# Designing a nanobody against RNA polymerase subunit epsilon

The target is the epsilon subunit of DNA-directed RNA polymerase from Streptococcus sanguinis.

Target sequence: MIYKVFYQETKERSPRREKTRALYLEIEAANELEGRIQARKLIEENTPYNIEFIELLSDKHLEYEKESGTFELTEF

The site spans a helical face and the neighbouring strands, and the binder is a 121-residue nanobody.

Starting nanobody: QVQLVESGGGMVQPGGSLRLSCAASGFTSITLEDHWVRRAPGKGPEWVSTISRNGKYTSYADSVEGRFTISRDNAKNTLYLQMNSLKPEDTALYYCAKEVEDESGETYVYWGQGTQVTVSS

This is the structural model for those sequences.
Amino acid sequence: MIYKVFYQETKERSPRREKTRALYLEIEAANELEGRIQARKLIEENTPYNIEFIELLSDKHLEYEKESGTFELTEF
Amino acid sequence: QVQLVESGGGMVQPGGSLRLSCAASGFTSITLEDHWVRRAPGKGPEWVSTISRNGKYTSYADSVEGRFTISRDNAKNTLYLQMNSLKPEDTALYYCAKEVEDESGETYVYWGQGTQVTVSS
């Protein structure tokens, strides 16, 4: 399953709002919720990122993301 | 001490609507995401919808997208699922699940008891 993770880099002491970025993880899990939990753990264990949301990509949405030309899986 | 209580289930005809609620109490941990999950007779759990802690992001299973709307009221610690255009295949026990993080950074998922939704003519 492919998850799109919306995140911000760790806020500095600046009052300026951080930009939301996205990364993509491939997770093997028994179901969608278990995969979401694993994706969160993977990000928390390997990055200082502030996770805003984790979205499971359907096959159609995954194809759309790939067509944009910016899709790249993150591996840790 | 911690408690999730679902309500709003019932019997409806195909095409009908129901609104589920999930009231949370006793939580001192930080909310990460809230979920609706359903279990149809003889089947395993099926994820339905997720909402972010501030309500900014929502996500739905393909089978319910366009028909169901997840929402939350943080002042009341209550999660909602508005279900429209209900179909017989939506018949299931619906659970809310609260994903939280404790002081040590460890993630937990708490489950409610479930509320039954039955869609039949």

The target's helix presents hydrophobic L33 and I37 among charged E32, R36, R40, K41 and E44, while its strands present F6, E52 and F53. Broadly, the binder's CDR1 and CDR3 loops face the helix and CDR2 faces the strands. Numbering is sequential along each chain and follows no antibody scheme.

All structures and binding changes here are computed, not measured. Each design mutates the current lead, the best binder so far, which at first is the starting nanobody.

## CDR2 and the target's strands

Q: Would the I51Y design bind the target better or worse than the starting nanobody?

A: Worse, by prediction. Binder I51 only grazes target F53, and with tyrosine there the complex cannot be modelled reliably. This position usually points into the nanobody's core, so a large ring may disturb the support for CDR2.

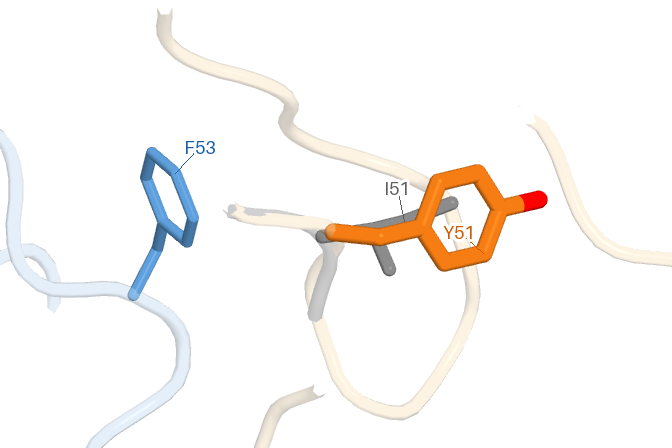
I51Y near target F53, with the old side chain gray, the new one orange and target residues blue. Here and below, any dashes link polar atoms that lie close in one sampled model; only those that persist from model to model count as bonds in the text.

Q: Does T50Q+S52V leave binding intact?

A: No, it impairs predicted binding. Binder T50 and S52 both rest against target F53, whereas the mutant finds no dependable placement. Small side chains may be needed to accommodate that ring, though neither mutation is tested alone.

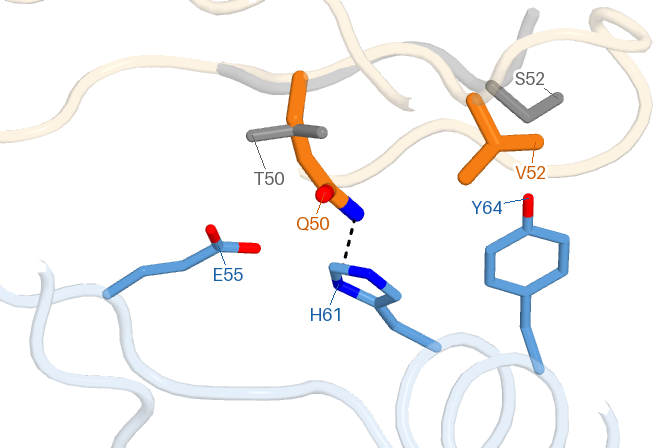
T50Q+S52V, with the old binder laid onto the new pose and target E55, H61 and Y64 drawn.

## CDR1 and other loop positions around the helix

Q: How does E33S+R53S alter the interaction with the target?

A: The predicted interaction is enhanced, and this design becomes the current lead. Binder E33 forms a salt bridge with target R40, lies against F53 and hydrogen-bonds to the I54 backbone. Serine trades these for a hydrogen bond to target R36. Binder position 53 makes no lasting contact as either arginine or serine. A small neutral residue at 33 may be easier to bury, but the credit belongs to the pair.

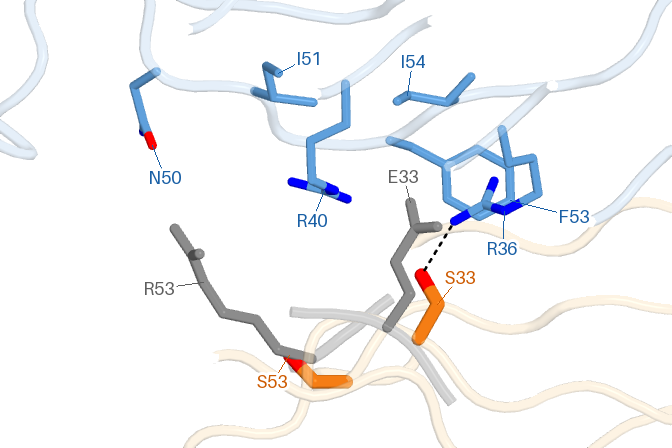
E33S+R53S with target R36, R40, F53 and I54 among the residues drawn.

Q: What does S33D+E101K do to binding?

A: It probably impairs modelled binding. Binder D33 replaces serine's hydrogen bond with salt bridges to target R36 and R40 and contact with F53. E101K turns a like-charge encounter with target E44 into a salt bridge. Elsewhere, binder K56 loses its bridge to target E52, and binder Y57 leaves target F6, which may offset the new charge pairs.

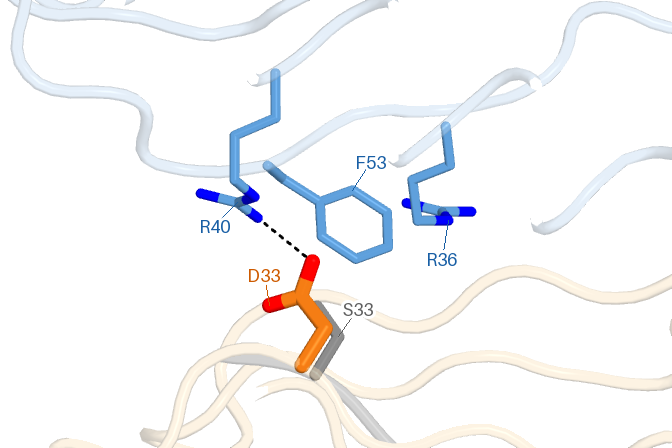
The S33D mutation with target R36, R40 and F53.

Q: Would L32K bind better or worse than the current lead?

A: Neither; predicted binding is about the same, and the lead stays. Binder L32 leans on target R40, while the lysine design adopts a different pose that puts K32 near the like-charged target K4. The tie therefore says little about lysine in the original pose.

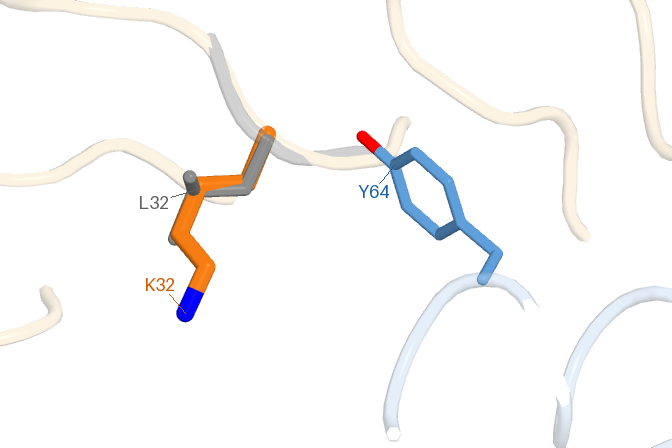
L32K, with the old binder laid onto the new pose and target Y64 drawn.

Q: Does S33W+H35I leave binding intact?

A: No, binding is predicted to weaken. In the lead, binder S33 hydrogen-bonds to target R36, and binder H35 sits against target L33 and R36. The mutant has no trustworthy docked arrangement. Crowding by tryptophan, loss of the histidine or both could be responsible.

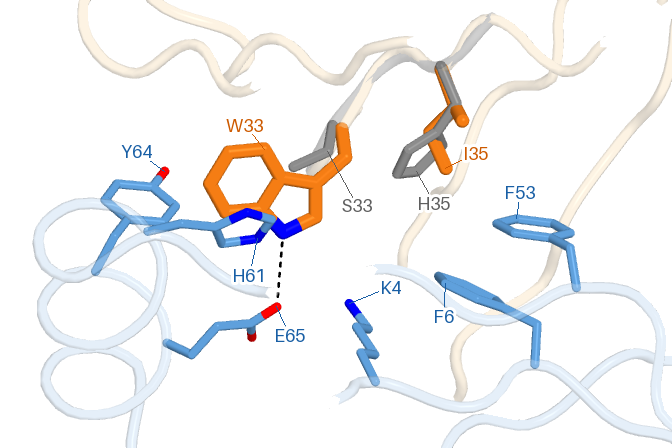
S33W+H35I, with the old binder laid onto the new pose and target K4, F6, F53, H61, Y64 and E65 drawn.

## CDR3 and CDR1 along the helix

Q: How does T107Y alter the interaction?

A: The predicted interaction is greatly enhanced, and T107Y is carried forward. Binder T107 only brushes target R40. Tyrosine lies across target I37, R40 and K41 and hydrogen-bonds to E44. Its ring plausibly suits the isoleucine and the hydrocarbon stems of the basic residues, while its hydroxyl reaches the acid beyond. Binder E99 also gains contact with target I37, although binder K56 loses its bridge to target E52.

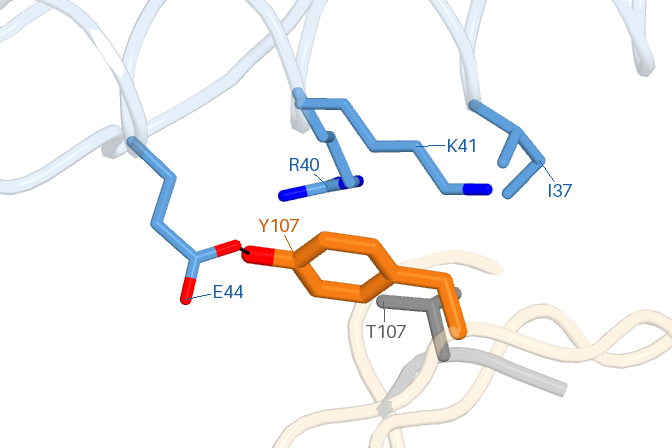
T107Y with target I37, R40, K41 and E44.

Q: What does L32I+Y107T do to binding?

A: It severely impairs predicted binding. Binder position 32 still meets target R40, but threonine at 107 merely skims target I37 and R40 and gives up K41 and E44. New contacts from binder D62 to target S58 and K60 do not compensate. The missing tyrosine is the likelier cause, though this pair cannot establish that.

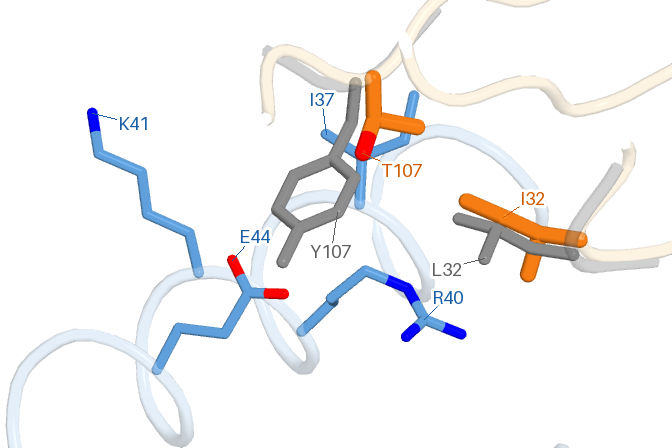
L32I+Y107T with target I37, R40, K41 and E44.

Q: Would S33D alone bind better or worse than the current lead?

A: Worse, in the prediction. Aspartate again exchanges serine's hydrogen bond to target R36 for salt bridges with R36 and R40 and contact with F53. These contacts look favorable and do not explain the result. One possibility is that stripping water from the carboxylate costs more than the bridges return.

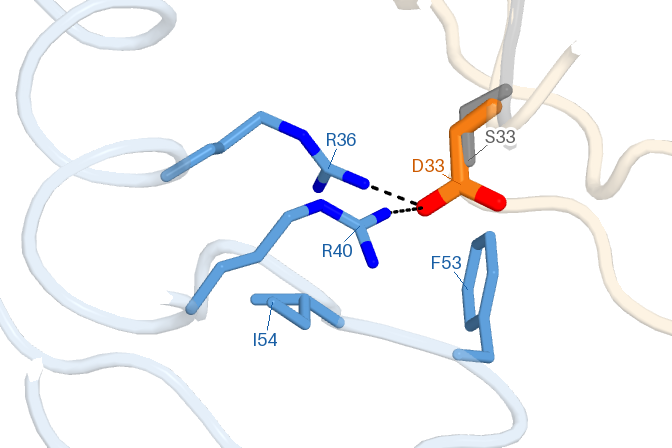
S33D with target R36, R40, F53 and I54.

Q: Does L32I+Y107I leave binding intact?

A: No, computed binding falls sharply. Binder I32 only grazes target R36 and R40, and binder I107 keeps just R40 of the tyrosine's partners. Binder E99 also loses target I37 and its bridge to R40. Hydrophobicity alone seems a poor substitute for tyrosine's reach and hydroxyl, although L32I may contribute.

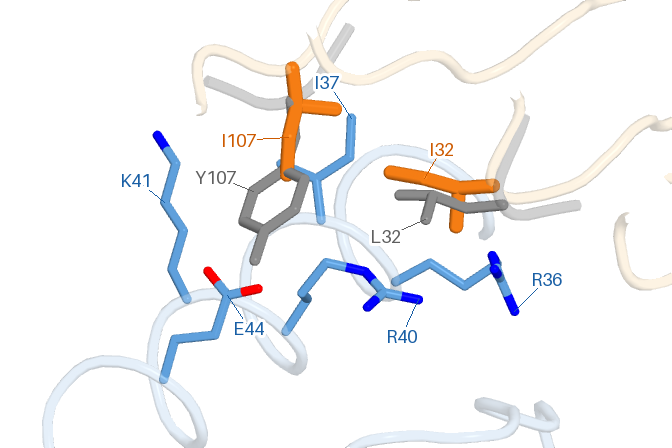
L32I+Y107I with target R36, I37, R40, K41 and E44.

## The CDR2 edge beside target F53

Q: How does T58F alter the interaction?

A: It leaves the predicted interaction essentially unaltered and is not kept. Threonine and phenylalanine alike scarcely reach target F53, so the ring finds little new surface. Binder S59 loses contact with target F53, and binder E65 loses its hydrogen bond to target H61, at no evident net cost.

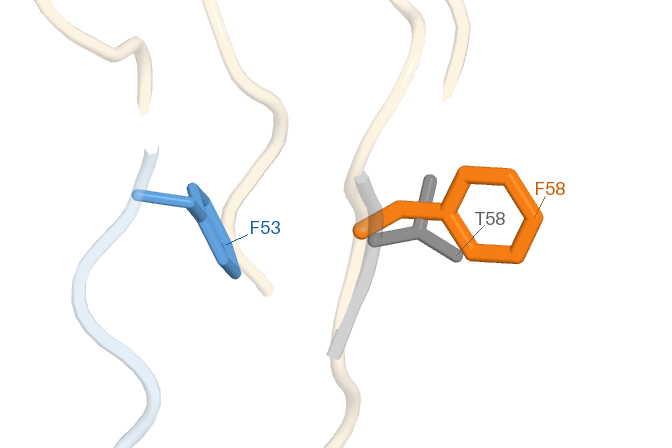
T58F beside target F53.

Q: What does T58W do to binding?

A: It slightly enhances predicted binding, making this design the current lead. Tryptophan, like threonine, makes only glancing contact with target F53, and binder S59 again leaves that ring. The contacts do not account for the small gain.

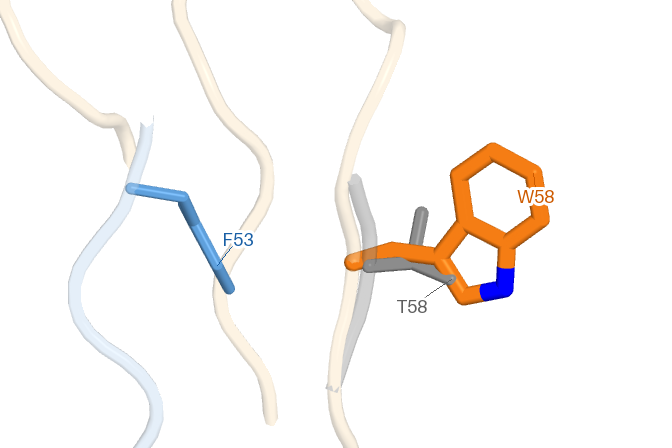
T58W beside target F53.

## Side chains facing the helix and strands

Q: Would H35M bind better or worse than the current lead?

A: Far worse, by prediction. Binder H35 touches target L33 and R36, whereas methionine keeps only L33. Target R36 also loses its hydrogen bond from binder S33 and its salt bridge with binder E99, although E99 still rests against it. The rigid, polar histidine ring may organize this cluster in a way that flexible methionine cannot.

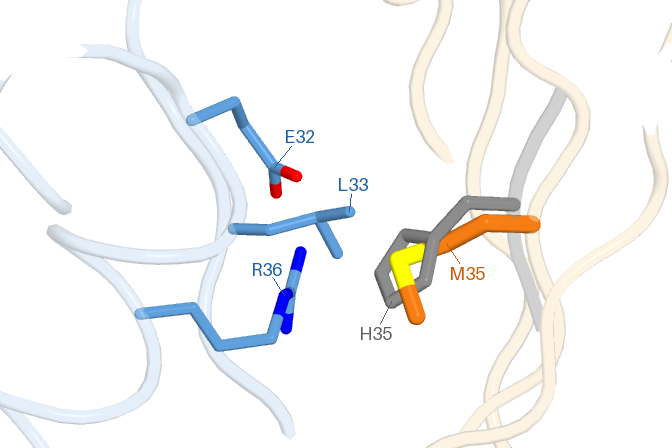
H35M with target E32, L33 and R36.

Q: Does Y57L leave binding intact?

A: No, it greatly impairs modelled binding. Binder Y57 nestles against target F6, E52 and F53 and hydrogen-bonds to E52. Leucine still touches E52 and F53 but loses F6 and the hydrogen bond, suggesting that length and a polar tip matter. New salt bridges from binder D62 and E106 to target K60 and K41, respectively, do not rescue it.

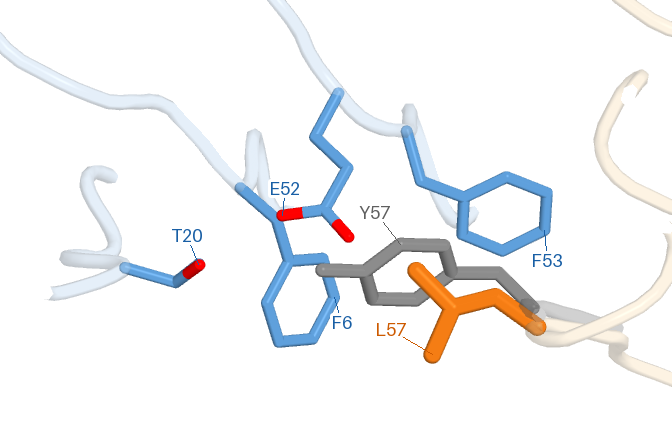
Y57L with target F6, T20, E52 and F53.

Q: How does Y57R alter the interaction?

A: The predicted interaction is slightly diminished. Arginine preserves tyrosine's contacts with target F6, E52 and F53 and replaces the hydrogen bond to E52 with a salt bridge. Having the length and polar tip that leucine lacks may explain the milder loss. Tyrosine stays, perhaps because its ring better fits the target's phenylalanines.

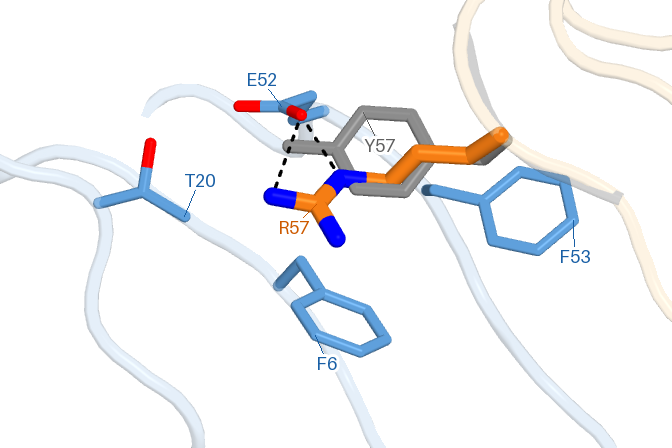
Y57R with target F6, T20, E52 and F53.

Q: What does E101K alone do to binding?

A: It leaves predicted binding about unchanged and is not kept. Binder E101 has no persistent partner in the current lead, while lysine forms a salt bridge with target E44. Such bridges often add little where water competes for both charges, which may be the case here.

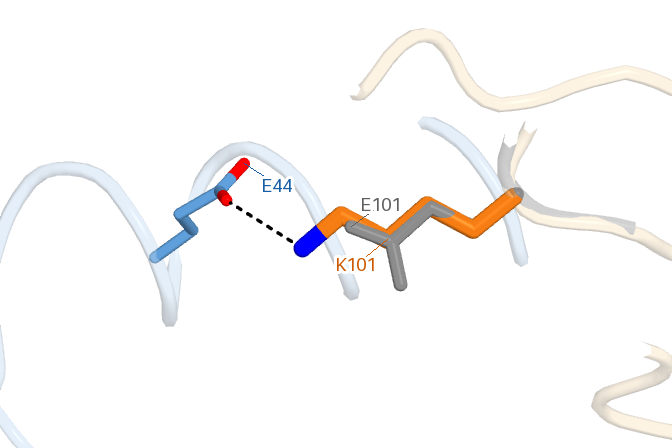
E101K with target E44.

Q: Would W58I bind better or worse than the current lead?

A: It is expected to bind worse. Both side chains only brush target F53, so direct contact does not explain the difference. Binder S59 loses target E55, and binder E65 loses its hydrogen bond to target H61. An indirect effect on the neighbours is possible, though T58F and E101K lose that same bond without apparent penalty.

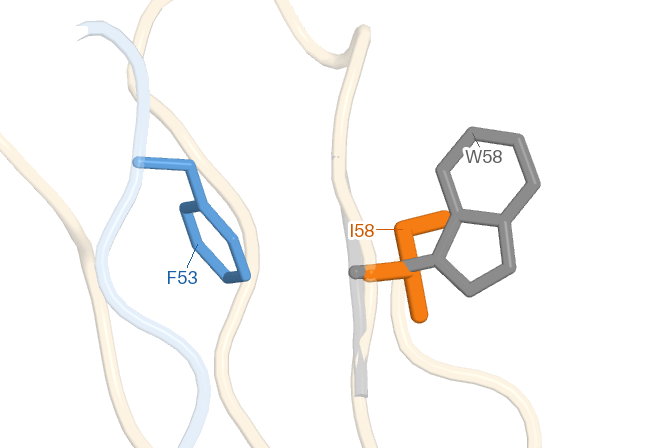
W58I beside target F53.

Q: Does Y57T+S59M leave binding intact?

A: No, predicted binding is much weaker. In the lead, binder Y57 engages target F6, E52 and F53, and binder S59 touches target E55. The mutant cannot be placed with confidence. Threonine is probably too short to stand in for tyrosine, in keeping with Y57L, but the share due to S59M is unknown.

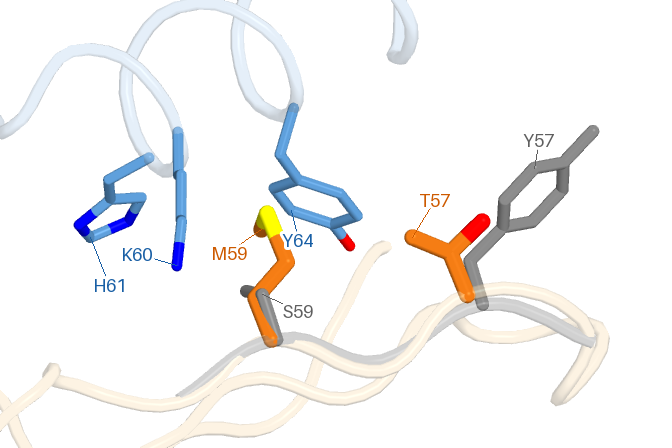
Y57T+S59M, with the old binder laid onto the new pose and target K60, H61 and Y64 drawn.

Q: How does Y107T alone alter the interaction?

A: The predicted interaction is greatly diminished. Threonine retains target R40 but loses I37, K41 and the hydrogen bond to E44. Binder S33 and E99 also lose their polar links to target R36, which binder T50 now engages. Removing the tyrosine is thus enough for a large predicted loss without L32I.

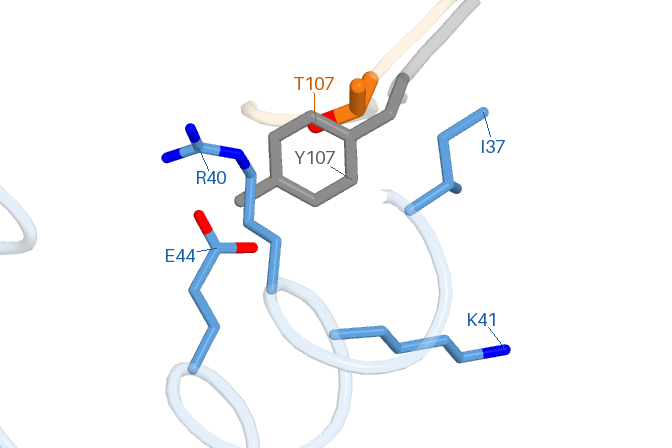
Y107T with target I37, R40, K41 and E44.

## The whole interface

The best design overall is E33S+R53S+T58W+T107Y. It is predicted to bind far better than the starting nanobody, with a confidently modelled interface.

Final sequence: QVQLVESGGGMVQPGGSLRLSCAASGFTSITLSDHWVRRAPGKGPEWVSTISSNGKYWSYADSVEGRFTISRDNAKNTLYLQMNSLKPEDTALYYCAKEVEDESGEYYVYWGQGTQVTVSS

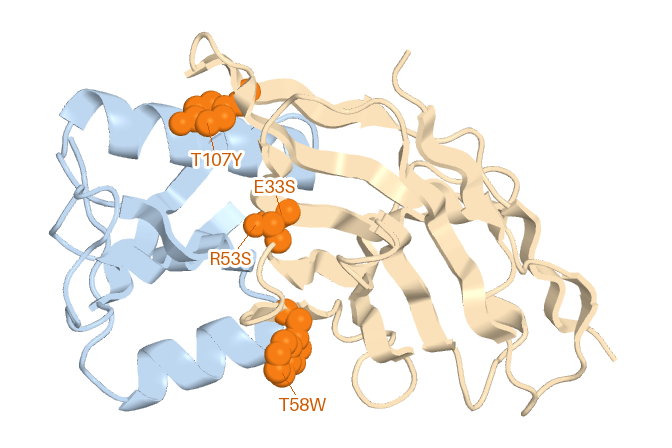
The final complex, with the target pale blue, the binder pale orange and side chains that differ from the start as orange spheres.

Along the helix, the predictions favor tyrosine at binder position 107, covering target I37, R40 and K41 and bonding to E44. Around target R36 they favor binder H35 and a small, neutral S33, supported by salt bridges from binder E99. Binder W47, V109 and W111 add hydrophobic contact, though they and E99 are never varied.

Over the strands, the predictions favor a long side chain with a polar tip at binder position 57, preferably tyrosine, reaching target F6, E52 and F53. They also favor keeping the small binder pair T50 and S52 and their neighbour I51, with a slight, unexplained preference for tryptophan at 58.

The changes to avoid are shorter side chains at binder positions 57 and 107, methionine at 35, aspartate at 33 and tyrosine at 51. Extra salt bridges do not by themselves improve predicted binding to this target, whose surface appears best served by side chains that combine a close fit with a well-placed hydrogen bond.